Side-chain swaps in a nanobody against an archaeal ASCH domain protein

The target was an ASCH domain-containing protein from Archaea.

Target sequence: MRFDVECVKQCLIEKGKVFTVRSYCLANANVYVDGVGICRRIRGFEVKQKSDLKKFVKLSGFGSVEEWWDKVSEFYGNKRKWLYLVKRL

Starting nanobody: QVKLEESGGGSVQAGGSLRLSCAASGHTGRYSVMGWFRQVPGKEREGVARIFIIPDIAWYADSVRDRFTISQDNAKNTVYLQMNSLKLEDTAIYYCTLLIDREYEPNGEYEVWGQGTQVTVSS

Folding the sequences together gives this model.
């Protein structure tokens, strides 16, 4: 599993878990994260709007939901998106 | 076999409160996400509230934000939906859902749904 945004990867390294958004609907799985090791990716729910992320920002690596949403929009635009929890095993 | 039992539904006047409960029974494995959906007959189901069991963080639909609260009691394998300031448009069948994580299987989860509990809000 790849993390292109450094603040997100650092959250996973420092806190052992991170919320992240992807444009695929994927089942739960063990995933390898470069520089971290084996993690568990847990599927949450579809993200349709910025307010869906507000409560999760403290475990996202972003300083605000606005910053997080701007990045999500940059990567995915209007594509369907899902929230995941990734935790280090 | 995992089963979900919803309770706490019923009739209430607008502005009133109800508390729904959802108890999981059977061999459940690890819960990852629990939540509530609702359905008005003839319409599609809509998400109401969902919670990651760990780290205990909840999401709410905009239509119920600040009025509804989802919570959990892991010792009882139970999730609750506290519904305050109920409106006529909250009338629906409410379904509990549970996403079970099969951590022992590298790729796996499955979702369980309850039978539903009726909530009716009258003026």
């Amino acid at each position: 599993m790849r993390f292109d945004v450094e603040c997100v990867k650092q959250c996973l390294i420092e806190k052992g878990k991170v919320f992240t958004v992807r444009s695929y609907c994927l089942a739960n799985a063990n995933v390898y994260v470069d520089g971290v090791g084996i993690c568990r990716r847990i599927r949450g729910f579809e993200v349709k709007q910025k307010s869906d992320l507000k409560k999760f920002v403290k475990l996202s690596g972003f300083g605000s939901v606005e910053e997080w949403w701007d990045k999500v929009s940059e990567f995915y635009g209007n594509k369907r998106k899902w929230l995941y929890l990734v935790k280090r095993l | 076999q995992v089963k979900l039992e919803e309770s706490g539904g019923g009739s209430v006047q607008a502005g009133g409160s109800l508390r729904l409960s959802c108890a999981a029974s059977g061999h459940t494995g690890r819960y990852s996400v629990m939540g509530w959906f609702r359905q008005v007959p003839g319409k599609e189901r809509e998400g109401v509230a969902r919670i990651f069991i760990i780290p205990d963080i909840a999401w709410y639909a905009d239509s119920v934000r600040d009025r509804f609260t989802i919570s959990q009691d892991n010792a009882k394998n139970t999730v609750y939906l506290q519904m305050n300031s109920l409106k006529l448009e909250d009338t629906a069948i409410y379904y509990c859902t549970l996403l079970i994580d099969r951590e022992y299987e590298p790729n796996g989860e499955y979702e369980v749904w309850g039978q539903g509990t009726q909530v009716t809000v009258s003026s």

Every structure and change in binding described here was predicted, not measured.

The first design carried D101V in the binder's CDR3 (numbering is sequential along each chain), and the predicted binding call was a large loss. D101 had formed a salt bridge with target R40, and it lay against target N28 and hydrogen-bonded to it. With valine, the binder could not be placed reliably on the target. Valine has no charge and no polar side-chain atoms, so the loss of those bonds was a likely cause. The starting nanobody remained the template, the best design so far and the base for the next swap.

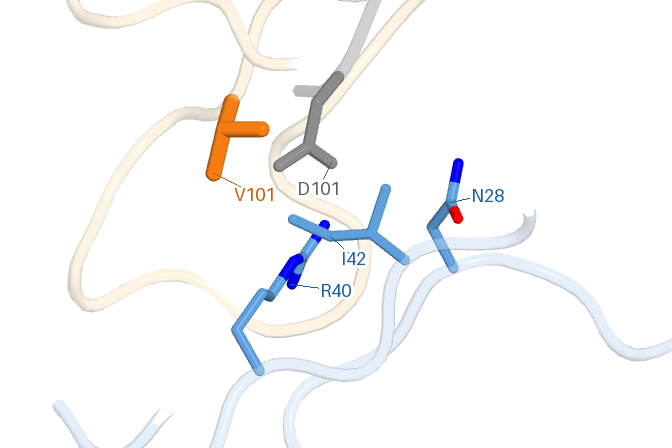
D101V beside target N28, R40 and I42, with the old side chain in gray, the new one in orange and target residues in blue. In every panel, a dashed line is a polar contact in that particular model; some don't hold up in repeat predictions, and the text doesn't count them.

Introducing I57R into CDR2 sharply decreased the binder's predicted affinity. I57 had rested against target F19, K55 and F56, whereas the arginine design had no dependable binding mode. A positive charge probably suited neither this largely nonpolar patch nor the lysine in it.

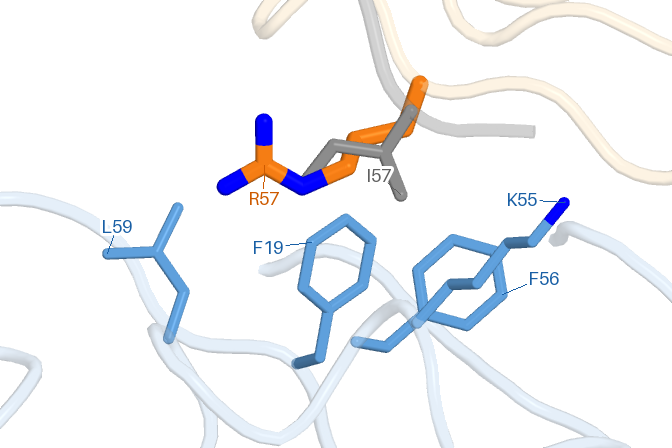
I57R with target F19, K55, F56 and L59.

In CDR1, R30Y greatly lowered modelled binding. R30 had sat near target K87, so removing one of two like charges might have seemed helpful. Yet the tyrosine design gave no trustworthy complex, and the contacts did not explain why.

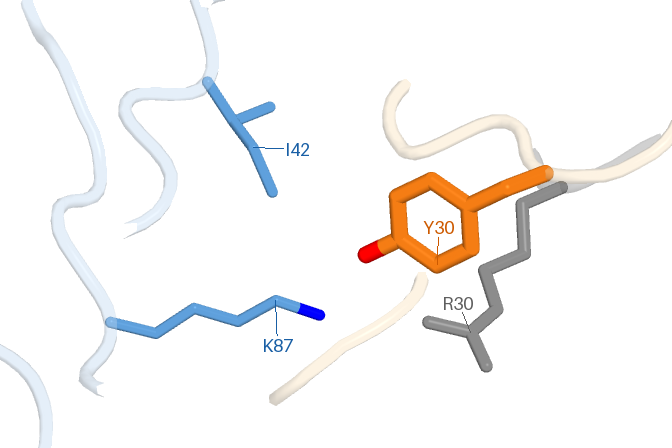
R30Y overlaid on the template's pose, near target I42 and K87.

For E109R in CDR3, the computed call was a loss. E109 had packed against target A27 and N28, hydrogen-bonded to the backbone of that asparagine, and formed a salt bridge with target R43. The new design's placement was uncertain, but reversing the charge presumably turned attraction to R43 into repulsion.

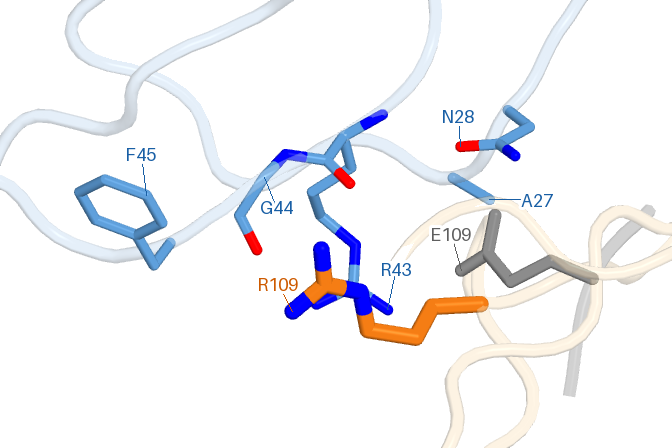
E109R overlaid on the template's pose, with target A27, N28 and R43.

Introducing R102Y into CDR3 increased the predicted affinity. Both arginine and tyrosine made a backbone hydrogen bond with target R40, and the contacts that changed lay elsewhere. Binder Y31 now packed against target I42 and K87, binder D101 also reached I42, and binder R50 lost its contact with target F45. Removing a positive charge near target R40 may have helped, as may the shifted packing. This design became the template.

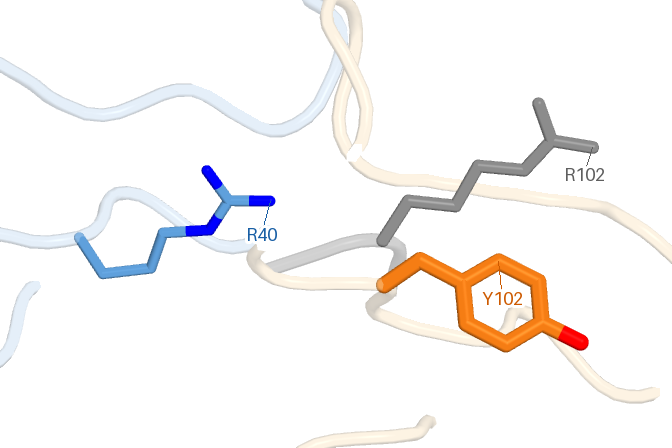
R102Y next to target R40.

Together, V33I/L99F/Y102R lowered predicted binding steeply. V33 in CDR1 and L99 in CDR3 had each only grazed target R43, while Y102 made the backbone bond with target R40. No reliable complex emerged. Restoring arginine undid the previous gain, and the larger side chains may have crowded the area around R43, but their shares could not be separated.

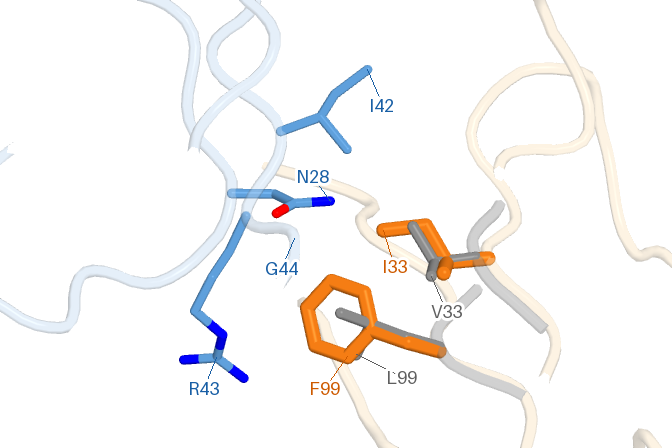
L99F and V33I overlaid on the template's pose, with target N28, I42, R43 and G44.

The predicted call for W59F in CDR2 was a large loss. W59 had lain against target F45, D52 and F56 and donated a hydrogen bond to D52. The phenylalanine design found no well-defined seat. Its ring is smaller and lacks the indole NH, which suggested that aromatic character alone was not enough here.

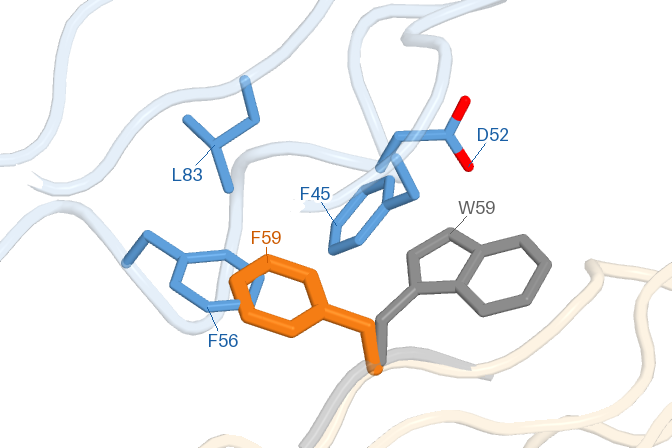
W59F overlaid on the template's pose, with target F45, D52, F56 and L83.

Introducing F52L/P55R/Y102T greatly decreased the computed affinity. In CDR2, F52 had nestled among target F19, G44, F45, F56, L83 and L85, and P55 had touched target F19 and L59. These contacts, like the backbone bond between binder Y102 and target R40, could not be followed in the uncertain new complex. Shrinking one side chain and charging another probably suited this hydrophobic surface poorly, though this design alone could not assign the blame.

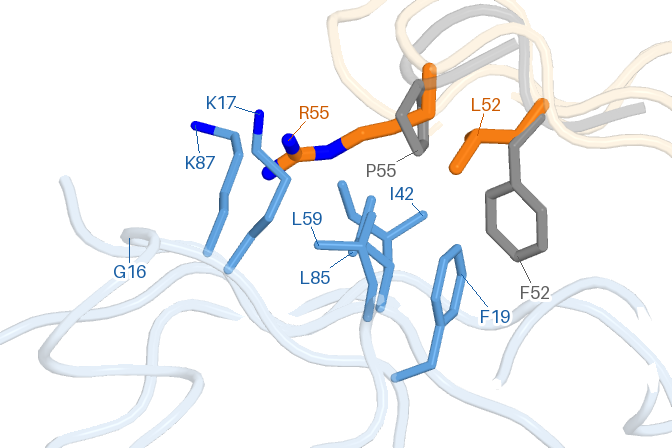
F52L and P55R overlaid on the template's pose, with target residues including K17, F19, L59 and L85.

In CDR3, L99S lowered modelled binding. Leucine had brushed target R43, and serine made a similarly faint contact with target N28. Nearby, binder Y102 lost its backbone bond with target R40, and binder E109 no longer packed against target A27. L99 may therefore have helped hold the loop in shape, a job a residue can do while hardly meeting the target.

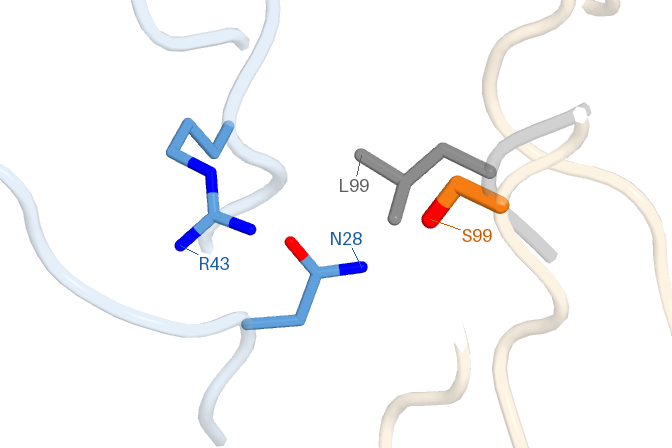
L99S with target N28 and R43.

For F52L alone, the computed call was a large loss. The broad contact that F52 made with the target's hydrophobic patch gave way to a complex that could not be modelled with confidence. Leucine is also nonpolar, but it probably could not fill the space of a flat ring. This swap was thus sufficient for a loss like that of the earlier triple, though that did not clear its two partners.

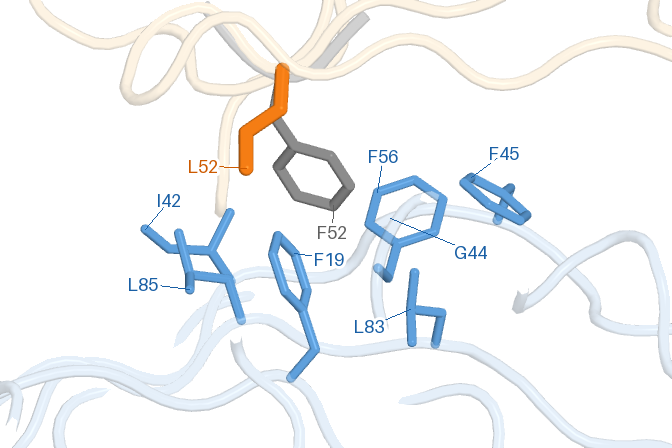
F52L overlaid on the template's pose, among target F19, F45, F56, L83 and L85.

Introducing W59Y sharply decreased the predicted affinity. No convincing arrangement replaced the tryptophan's packing on target F45, D52 and F56. Unlike phenylalanine, tyrosine can donate a hydrogen bond, but from a different place than tryptophan does. The two results suggested a need for the breadth of the indole, the position of its NH toward target D52, or both.

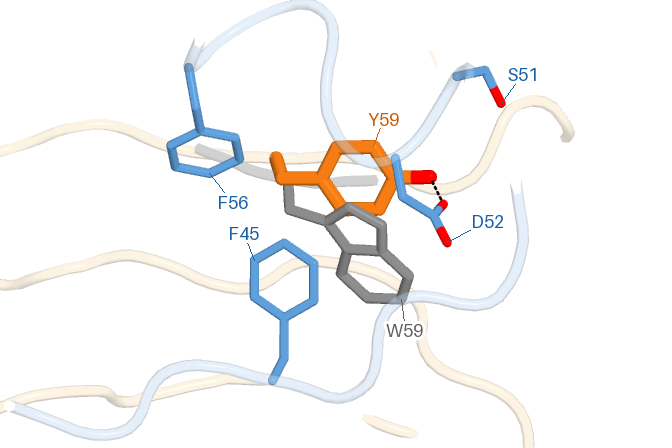
W59Y with target F45, S51, D52 and F56.

The combination F52Y/A58P/P106A greatly lowered computed binding. In the template, F52 filled the hydrophobic patch, A58 in CDR2 lightly touched target K55 and F56, and P106 in CDR3 just reached target N28. The new design had no reliable placement. A buried hydroxyl, or a backbone altered by adding one proline and removing another, could each have contributed, but none of these swaps was tested alone.

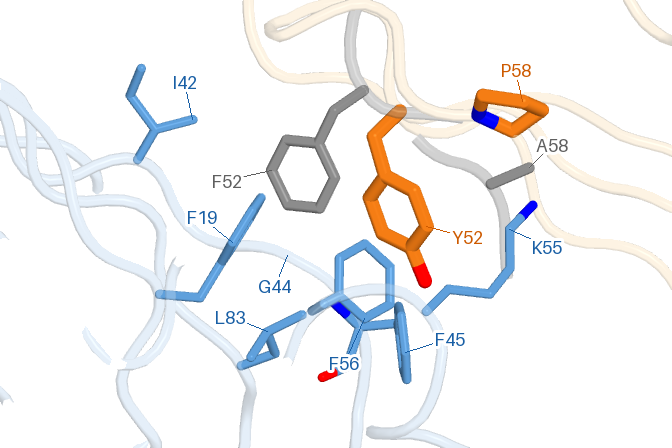
F52Y and A58P with target residues including F19, F45, K55 and F56.

The predicted call for E109D was a gain. Aspartate kept the glutamate's packing on target A27 and N28, its hydrogen bond to the N28 backbone and its salt bridge with target R43. Elsewhere, binder R50 regained target F45, binder L99 settled against target R43, and binder D101 packed on target N28. In exchange, binder Y31 left target I42 and K87, and D101 also left I42. The same charge on a shorter side chain may have let the loop sit more snugly, in contrast to the earlier charge reversal. The template now carried R102Y/E109D.

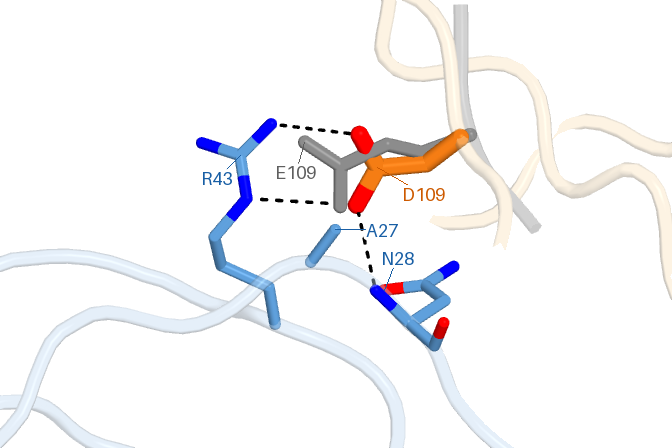
E109D with target A27, N28 and R43.

Introducing D101L into this template greatly decreased its modelled affinity. The aspartate had again been bonded to target N28 and R40, and the leucine design could not be positioned with any certainty. As with valine, a nonpolar side chain apparently could not stand in for a salt bridge and a hydrogen bond.

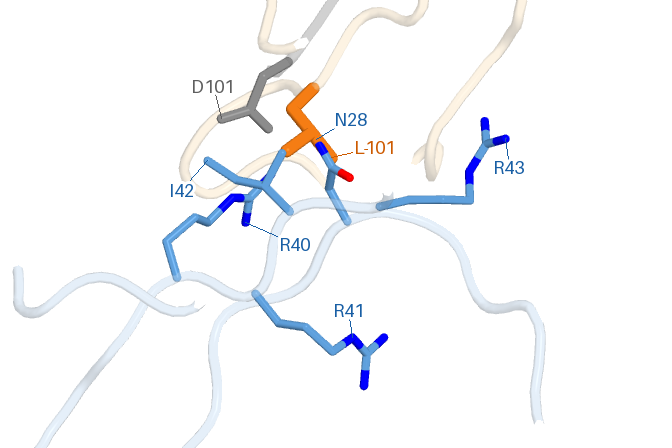
D101L overlaid on the template's pose, with target N28, R40, I42 and R43.

Tried again on the updated template, W59Y lowered predicted binding by a wide margin. Tryptophan had still packed on target F45, D52 and F56 and bonded to D52, while tyrosine once more left the complex ill defined. The improvement in CDR3 did not appear to relax this requirement in CDR2.

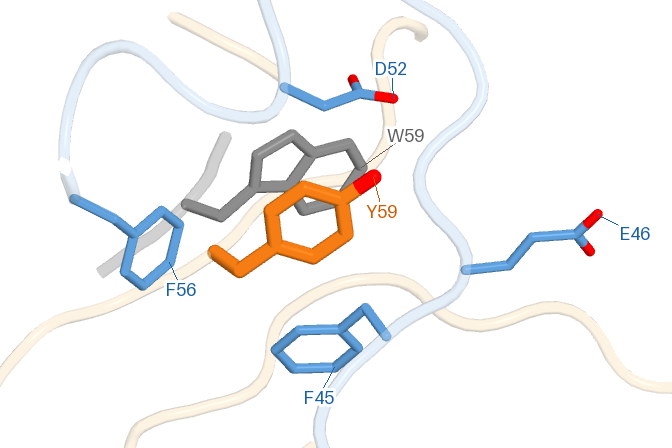
W59Y with target F45, E46, D52 and F56.

For F52W, the computed call was a large loss. Phenylalanine had fitted among the target's aromatic and leucine side chains, whereas tryptophan yielded no credible binding mode. The larger ring may have been too bulky. Since the smaller leucine also fared badly, the site seemed to select for shape as well as hydrophobicity.

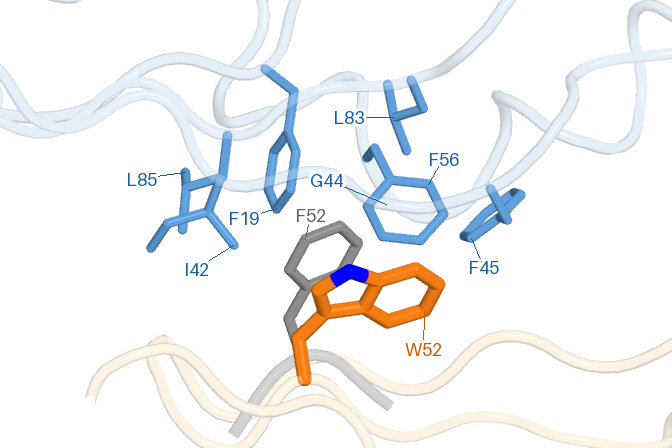
F52W overlaid on the template's pose, among target F19, F45, F56, L83 and L85.

Introducing I54V/E103L/Y110E increased the predicted affinity. In CDR2, I54 had skimmed target K17 and L85, and valine skimmed only L85. In CDR3, E103 had made marginal contact with target N30 and R40, whereas leucine packed against R40. Binder position 110 had no steady target contact before or after. The new leucine contact was a plausible source of the gain, because arginine offers a hydrocarbon stem as well as a charge, but no design isolated it. All three swaps passed into the template.

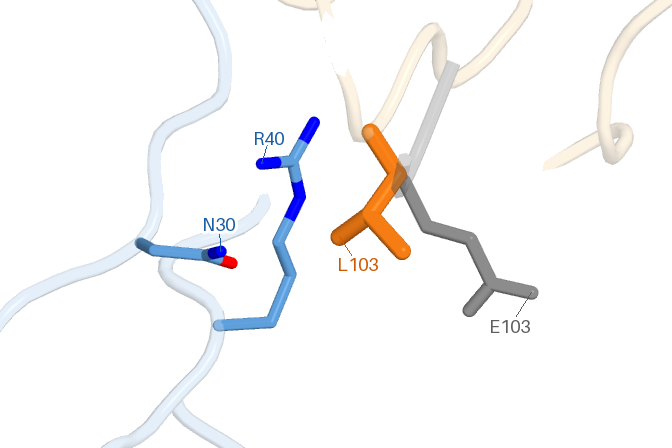
E103L with target N30 and R40.

Made together, I57Y/L99I/D101E lowered computed binding steeply. Binder I57 had packed against target K55 and F56, L99 had rested on target R43, and D101 had bonded to target N28 and R40. The new complex was too uncertain to show what replaced these contacts. Added bulk at 57, shifted branching at 99 or a longer acid at 101 could each have spoiled the fit, and the template stayed as it was.

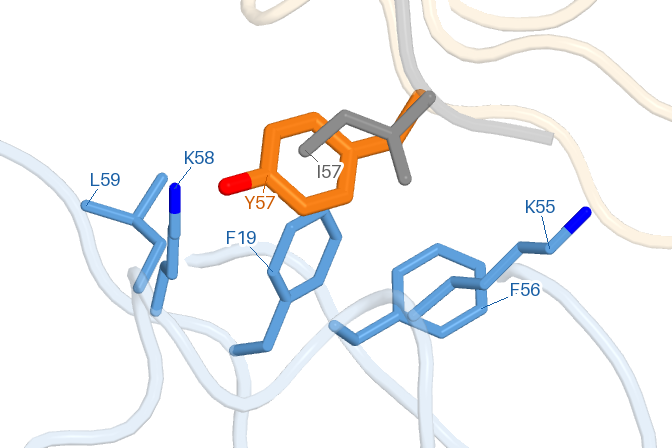
I57Y with target F19, K55, F56, K58 and L59.

The best design overall carried I54V/R102Y/E103L/E109D/Y110E. It was predicted to bind far better than the starting nanobody, and its interface was modelled with confidence.

Final nanobody: QVKLEESGGGSVQAGGSLRLSCAASGHTGRYSVMGWFRQVPGKEREGVARIFIVPDIAWYADSVRDRFTISQDNAKNTVYLQMNSLKLEDTAIYYCTLLIDYLYEPNGDEEVWGQGTQVTVSS

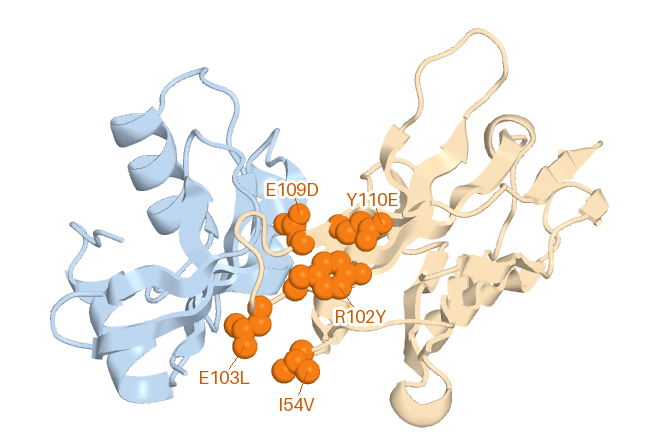
The whole final complex, with the target in pale blue, the binder in pale orange and the side chains that differ from the start as orange spheres.

Against this target, the predictions favored a binder that met the hydrophobic surface with CDR2. That meant phenylalanine at binder position 52, against target F19, F45, F56, L83 and L85, and tryptophan at 59, combining packing with a hydrogen bond to target D52. Binder P55 and I57 extended the nonpolar contact. Binder R50 lay on target F45 and framework D62 bonded to target Q49 and S51, though neither binder residue was varied.

In CDR3, the predictions favored short acids facing the target's arginines: D101 for target R40 and D109 for target R43, both also bonded to target N28. Backbone bonds involving binder G108 and Y102 supported them. Tyrosine was preferred to arginine at 102 and leucine to serine at 99, while leucine at 103 was favored as part of a set with V54 and E110. The changes to avoid were resizing the aromatic side chains at 52 and 59, placing arginine at 57 or 109, making 101 nonpolar and, for reasons the contacts left open, replacing binder R30 with tyrosine.